User: The target is a KTSC domain-containing protein from Thermomonosporaceae.

Target sequence: MVLTPISSSHLLAAGYDSTTRTLSVQFKGGEIYQYFEVPGSIYEEMVRAQPHPWSAVNRTLRAGYAYRRLS

Starting antibody Fv, numbered sequentially along each chain (H: heavy, L: light; target residues have no prefix): VH: QVQLVQSGAEVKKPGSSVKVSCKASGGTFSNLLISWVRQAPGQGLEWMGGILPIYDKTNYAQKFQGRVTITADESSAYMELSSLRSEDTAVYYCATDDESNDYLPFDYWGQGTLVTVSS VL: DIQMTQSPSTLSASVGDRVTITCRASQNVYDYLAWYQQKPGKAPNLLIYKADTLQTGVPSRFSGSGSGTEFTLTISSLQPDDLATYYCQQAFPLYTFGQGTKVEVK

The two are predicted to dock like this:
Amino acid sequence: MVLTPISSSHLLAAGYDSTTRTLSVQFKGGEIYQYFEVPGSIYEEMVRAQPHPWSAVNRTLRAGYAYRRLS
Amino acid sequence: QVQLVQSGAEVKKPGSSVKVSCKASGGTFSNLLISWVRQAPGQGLEWMGGILPIYDKTNYAQKFQGRVTITADESSAYMELSSLRSEDTAVYYCATDDESNDYLPFDYWGQGTLVTVSS
Amino acid sequence: DIQMTQSPSTLSASVGDRVTITCRASQNVYDYLAWYQQKPGKAPNLLIYKADTLQTGVPSRFSGSGSGTEFTLTISSLQPDDLATYYCQQAFPLYTFGQGTKVEVK
Repeated sequence: MVLTPISSSHLLAAGYDSTTRTLSVQFKGGEIYQYFEVPGSIYEEMVRAQPHPWSAVNRTLRAGYAYRRLS
Repeated sequence: QVQLVQSGAEVKKPGSSVKVSCKASGGTFSNLLISWVRQAPGQGLEWMGGILPIYDKTNYAQKFQGRVTITADESSAYMELSSLRSEDTAVYYCATDDESNDYLPFDYWGQGTLVTVSS
Repeated sequence: DIQMTQSPSTLSASVGDRVTITCRASQNVYDYLAWYQQKPGKAPNLLIYKADTLQTGVPSRFSGSGSGTEFTLTISSLQPDDLATYYCQQAFPLYTFGQGTKVEVK
């Protein structure tokens, strides 16, 4: 999984794998969350919304995307 | 300012279903993350699930998975709870955030709907 | 599944007392922590979000602190209007409420 630094008050980095449709976000505390079956347009919205990428997608990601926390 | 108005109280028999509505005004309804929270008499608050209407996406608490269905139309959200038991007697609230708040607390609450399940 | 544990469950205090309620999360919720006040027969009312930020219109005698897994709601000088049940809520990654703390008059 590849994470790219992102300008945000909540996130350190984010990445999107279009093959698996998996969004990965790393929070300022260091923990990484993966969201599954996420359209690439949601990641594009995050990138365009800098310096507020989490605000742009947080509501959407809570609405029904399965997720897991990595260490 | 968002305002949430819920449907009226209901009395139901065990084994039946109930559907509670929550009409939103103010704000852009399709962008609101509408949650449902219940409270049995003398008990605490319990998040049941929520919907984001623009994507027609729902998420449910594990406890209610399989019994709760949350839906929406142009201006209202609906929560349906099936296979009712006496333990489901509670006040059911809808609640949502303020779109400007990144922390997504529940800024706005409906007035609550009492559902009584009794034989 | 994140569990939120409040203590105490019931608290007796006099008007003017400093009141402290604690909330513990079973895992790191960062600062995604809200506090609500609920009076009988009414919907809950948001007091604090982001662990320490007062909602507009909330009296300054309310304050919140903490991050990660331990959080505190403080009422610096209890008023009669503050007699209610208080709930903490984690808002990351989903939503879980604590079981509540009922504040009563001695």

Advisor: All structures and binding outcomes here are computed predictions, not measurements.

User: The first step changes Y to H at position H:103 and F to L at position L:92. Would the model lose grip on the target?

Advisor: Yes, its predicted grip loosens. H:103 in CDR-H3 slips away from H10, while L:92 in CDR-L3 keeps F27 but loses Y33 and W54. Both smaller side chains cover less aromatic surface, so either could be responsible.

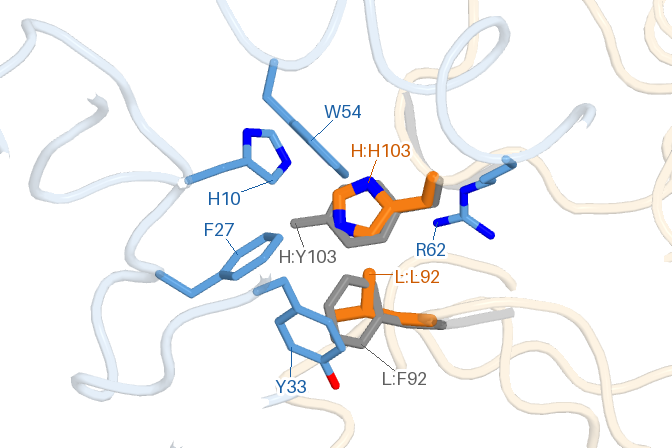
L:F92L and H:Y103H near H10, F27, Y33 and W54, with old side chains gray, new ones orange and target residues blue. Throughout, dashed lines are the polar contacts of just the one model drawn; only those that persist from model to model count as bonds in the text.

User: Would E to G at position H:99 with P to M at position L:93 be expected to raise or lower binding?

Advisor: Most likely raise it, by a lot. H:99 in CDR-H3 only grazes R59 either way. L:P93 rests on Y33 and Y67, and the longer, flexible methionine also reaches F27 and Y35, plausibly fitting these aromatic strand residues better. The changes are not separated here, and both enter the best design so far.

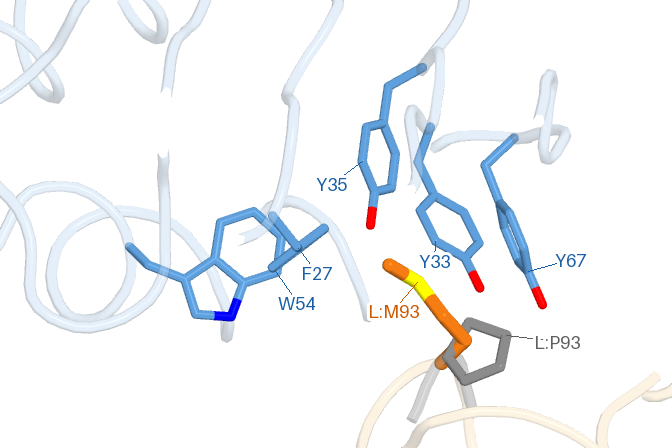
L:P93M with F27, Y33, Y35 and Y67.

User: From there, assess G to S at position H:99 with Y to R at position H:103.

Advisor: It is likely to lose affinity. Both positions merely brush the target before and after, and H:L52 comes off R59. These contacts explain little.

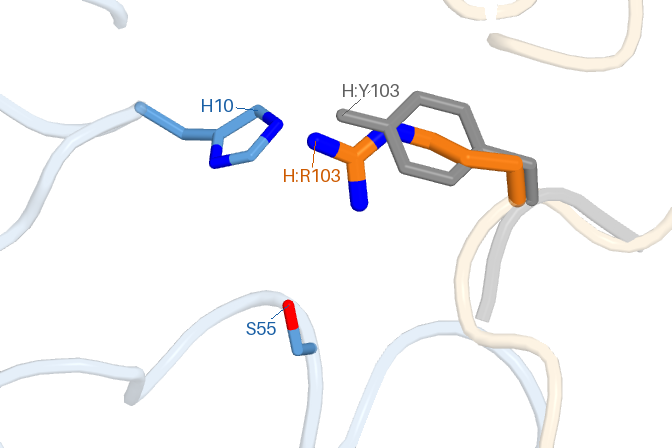
H:Y103R with H10 and S55.

User: True or false: F to V at position L:92 weakens predicted binding.

Advisor: True, predicted binding is much weaker. The phenylalanine lies against F27 and Y33, whereas valine appears too short to reach them. Neighboring L:L94 also loses its backbone hydrogen bond to R62.

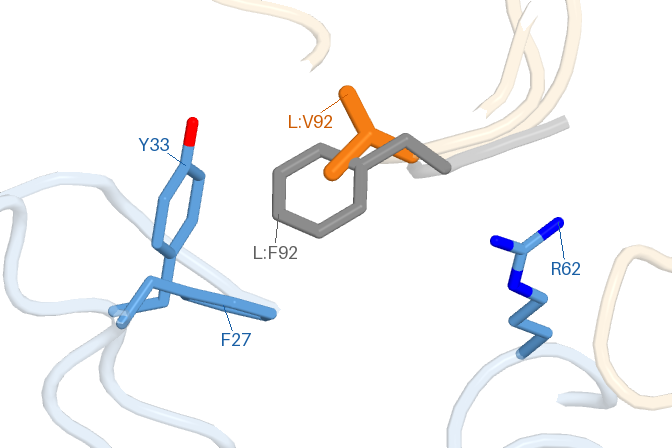
L:F92V with F27, Y33 and R62.

User: Would L to I at position H:33 with G to F at position H:50 loosen the modelled grip?

Advisor: Yes, greatly. H:33 in CDR-H1 trades R62 for R59, and the new ring in CDR-H2 presses on A63, which glycine hardly meets. H:K57 and H:T58 lose their contacts with A63, including a backbone hydrogen bond. Crowding is plausible, though neither change is tested alone.

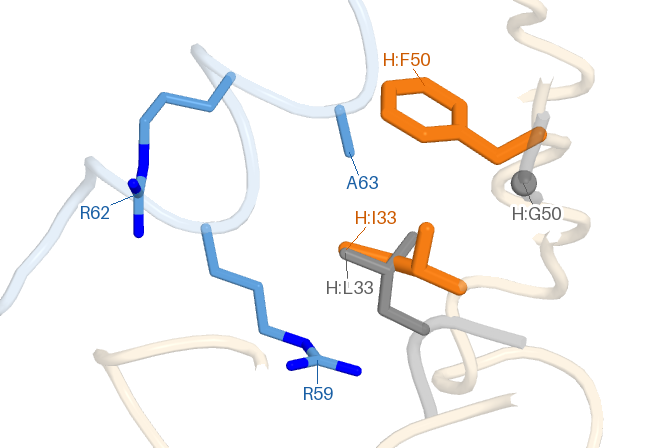
H:L33I and H:G50F with R59, R62 and A63.

User: Should N to D at position H:31 raise or lower predicted binding?

Advisor: Neither; it likely stays about the same. This CDR-H1 residue loses its backbone hydrogen bond to R59, and the aspartate forms no salt bridge in return. The asparagine stays.

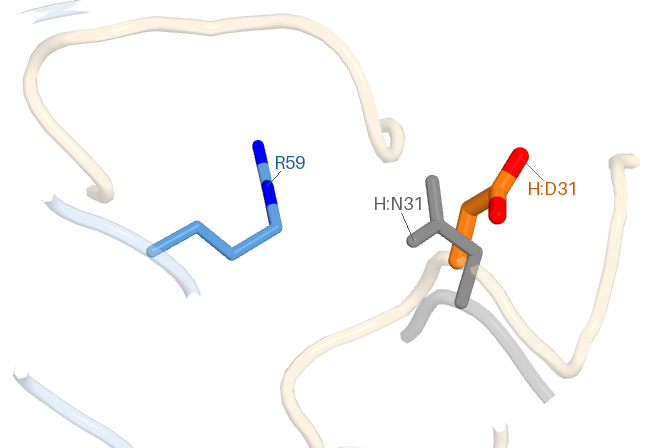
H:N31D with R59.

User: How is affinity likely to fare with L to K at both positions H:52 and H:104?

Advisor: It is likely to fall. H:L52 lies against R59 and A63, and lysine there puts a positive charge beside R59, probably repelling it. H:104 in CDR-H3 gives up N58, R59 and R62. H:D102 gains hydrogen bonds, apparently too little compensation.

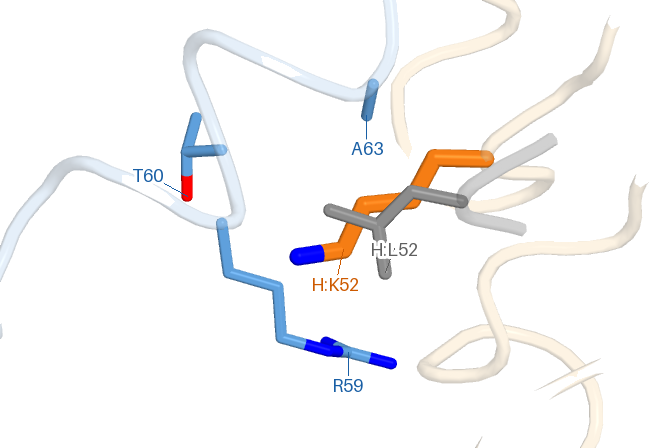
H:L52K with R59, T60 and A63.

User: True or false: Y to G at position H:103 with F to Y at position L:92 makes a weaker binder in the model.

Advisor: True, the modelled binding is far weaker. L:Y92 keeps F27 and Y33 and adds hydrogen bonds to E31 and R62. However, H:103 loses its faint touch on H10, and H:D102 comes off S55. Glycine may make CDR-H3 too flexible, but the tyrosine could also contribute.

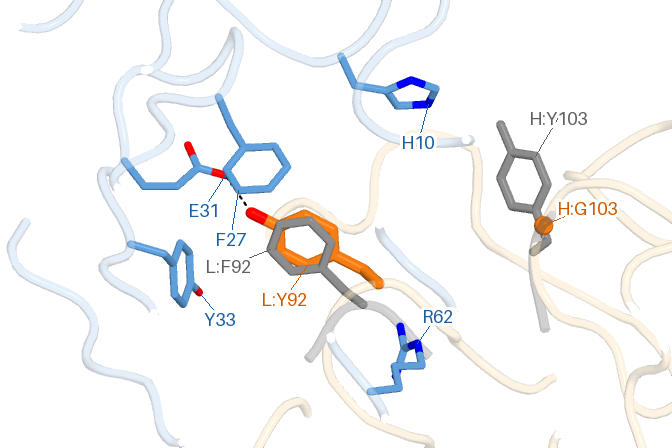
L:F92Y and H:Y103G with H10, F27, E31, Y33 and R62.

User: Would Y to I at position H:55 cost any predicted grip?

Advisor: No, the predicted grip tightens. Both side chains sit on T60 from CDR-H2, and H:K57 loses contact with A63, so the contacts do not explain the gain. Isoleucine joins the best design so far.

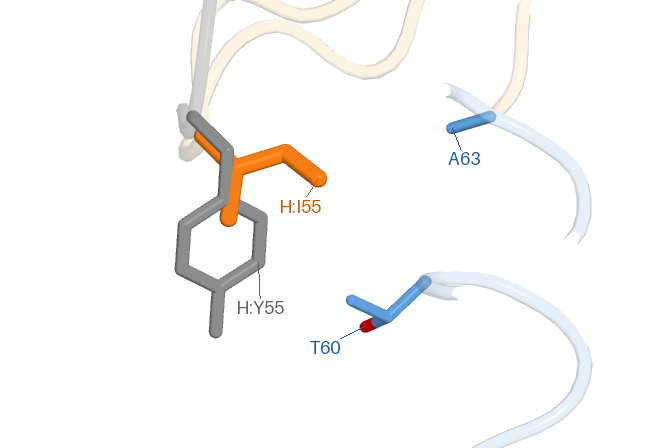
H:Y55I with T60 and A63.

User: Which way should binding go with L to R at position H:32 and L to G at position H:104?

Advisor: Up, most likely. H:32 in CDR-H1 goes from no lasting contact to grazing R59. H:104 sheds its packing on N58, R59 and R62, while H:D102 gains hydrogen bonds to N58 and R62. Removing the leucine may let CDR-H3 settle against this helical stretch, though the arginine's share is unknown. Both changes carry forward.

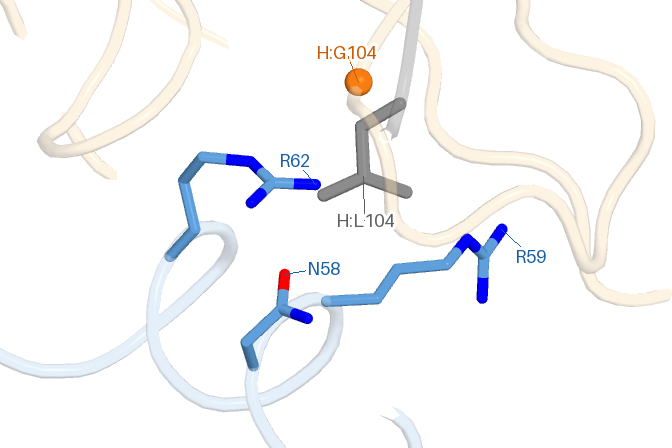
H:L104G with N58, R59 and R62.

User: On this new background, assess F to V at position L:92.

Advisor: It is likely to lose affinity, though less sharply than before. Valine holds F27 this time but misses Y33. Hydrogen bonds gained elsewhere to S55 and W54 do not seem to replace the ring.

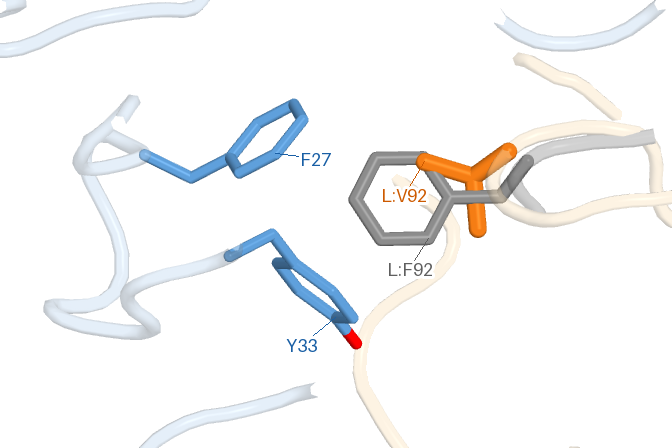
L:F92V with F27 and Y33.

User: True or false: G to E at position H:99 with Y to K at position L:32 weakens predicted binding.

Advisor: True, predicted binding drops steeply. L:Y32 in CDR-L1 lies against H10 and W54, while lysine scarcely reaches H10. H:99 loses the backbone hydrogen bond it now makes to R59, and H:D102 lets go of S55 and N58. This step alone cannot divide the blame.

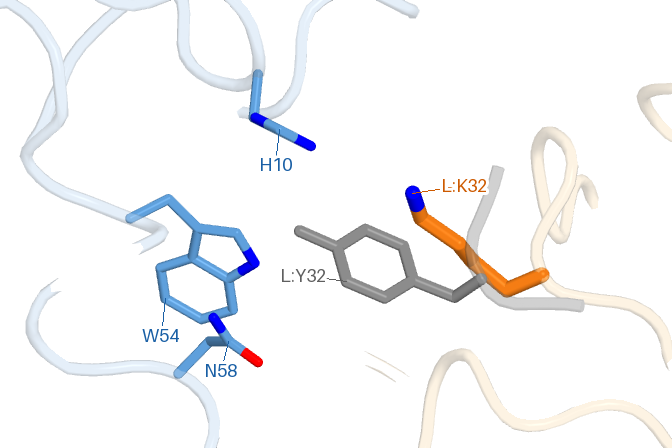
L:Y32K with H10, W54 and N58.

User: Would Y to R at position L:32 loosen the computed grip?

Advisor: Yes, the computed grip loosens. Arginine hydrogen-bonds to H10 but gives up the packing on H10 and W54, and CDR-H3 loses backbone bonds to N58, R59 and R62. The tyrosine ring may both cover the target and brace that neighboring loop.

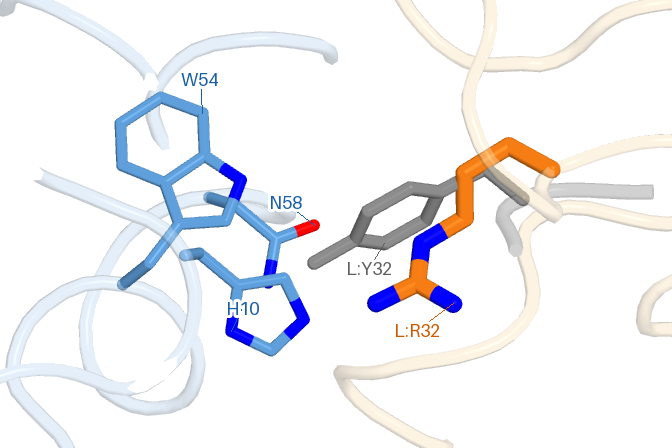
L:Y32R with H10, W54 and N58.

User: Would G to E at position H:99 alone be expected to raise or lower binding?

Advisor: Neither; predicted binding barely moves, despite lost backbone bonds from H:99 to R59 and H:D102 to N58. Glycine stays. This points to L:K32 as the cause of the earlier steep drop, and hints that L:M93 supplies the gain in the second step.

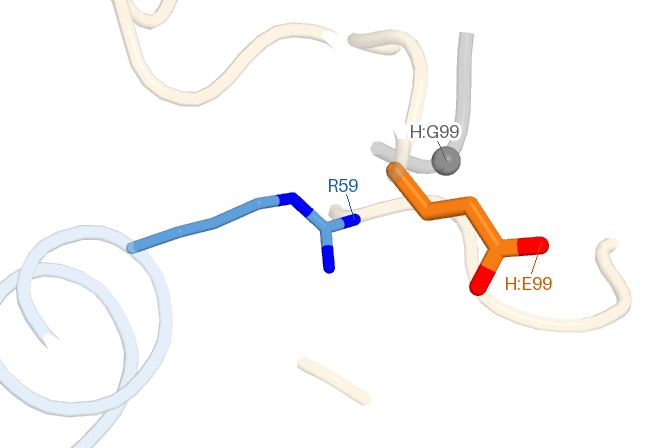
H:G99E with R59.

User: Assess the likely affinity with G to I at position H:99.

Advisor: It is likely to lose a great deal. Isoleucine packs against R59 in place of the backbone bond, while L:Y30 and L:D31 lose H10. Since glutamate is tolerated, size alone is an unlikely cause; a branched, hydrophobic side chain may distort the loop.

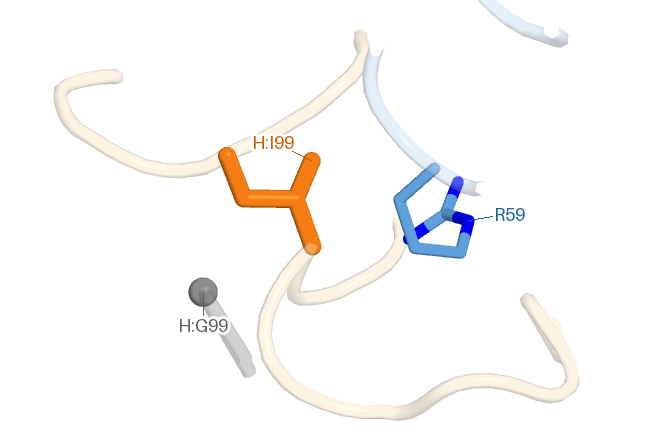
H:G99I with R59.

User: True or false: Y to N at position L:30 with M to P at position L:93 weakens modelled binding.

Advisor: True, it is predicted to be much weaker. L:Y30 in CDR-L1 covers H10, F27 and E31 and hydrogen-bonds to G29 and E31, whereas asparagine only skims H10 and F27. Proline loses F27 and Y35. Both changes uncover F27, so both may matter.

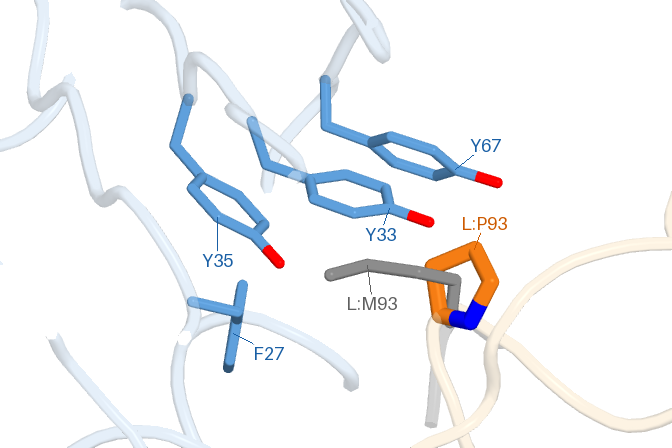
L:M93P with F27, Y33, Y35 and Y67.

User: Would Y to V at position L:32 with F to T at position L:92 loosen the predicted grip?

Advisor: Yes, the predicted loss is large. The original rings cover H10, W54, F27 and Y33. With both replaced by short side chains, no reliable bound arrangement emerges, so new contacts cannot be described.

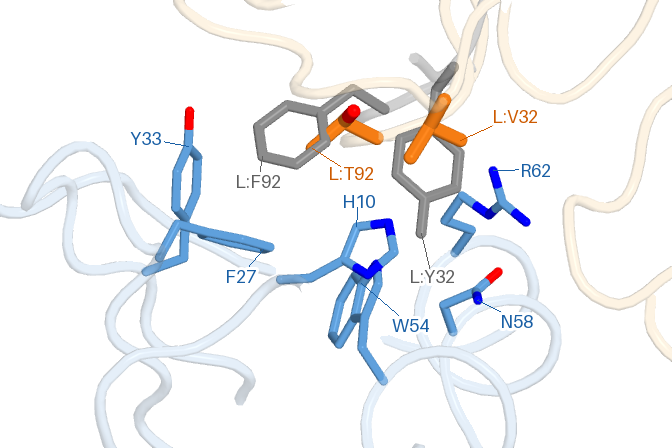
L:F92T and L:Y32V with H10, F27, Y33 and W54.

User: Which design comes out best overall?

Advisor: The one carrying H:R32, H:I55, H:G99, H:G104 and L:M93. It is predicted to bind far better than the start, with a confidently modelled interface.

Its sequence: VH: QVQLVQSGAEVKKPGSSVKVSCKASGGTFSNRLISWVRQAPGQGLEWMGGILPIIDKTNYAQKFQGRVTITADESSAYMELSSLRSEDTAVYYCATDDGSNDYGPFDYWGQGTLVTVSS VL: DIQMTQSPSTLSASVGDRVTITCRASQNVYDYLAWYQQKPGKAPNLLIYKADTLQTGVPSRFSGSGSGTEFTLTISSLQPDDLATYYCQQAFMLYTFGQGTKVEVK

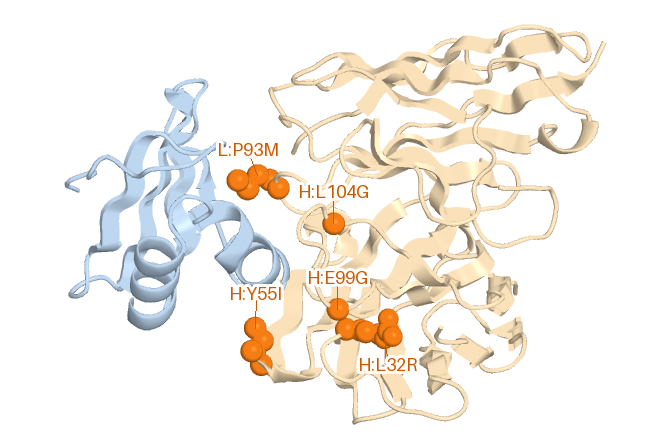
The final complex, with the target pale blue, the binder pale orange and side chains that differ from the start as orange spheres.

User: What does this target want from a binder?

Advisor: The predictions favor large light-chain side chains over its aromatic residues: phenylalanine at L:92 on F27 and Y33, and tyrosine at L:32 on H10 and W54. They also support methionine at L:93 reaching Y35 and Y67, and tyrosine at L:30 by F27 and E31, though these two are never changed alone.

Along the target's helical stretch, the favored design uses polar contacts: H:D97 pairs with R59, and H:D102 hydrogen-bonds to N58 and R62. Isoleucine is preferred over tyrosine at H:55, glycine or glutamate suits H:99, and glycine at H:104 is favored together with H:R32.

The predictions argue against valine at L:92, positive charge at L:32 and isoleucine at H:99. On the weaker evidence of paired changes, they also discourage bulk at H:50, lysine at H:52 and replacing H:Y103.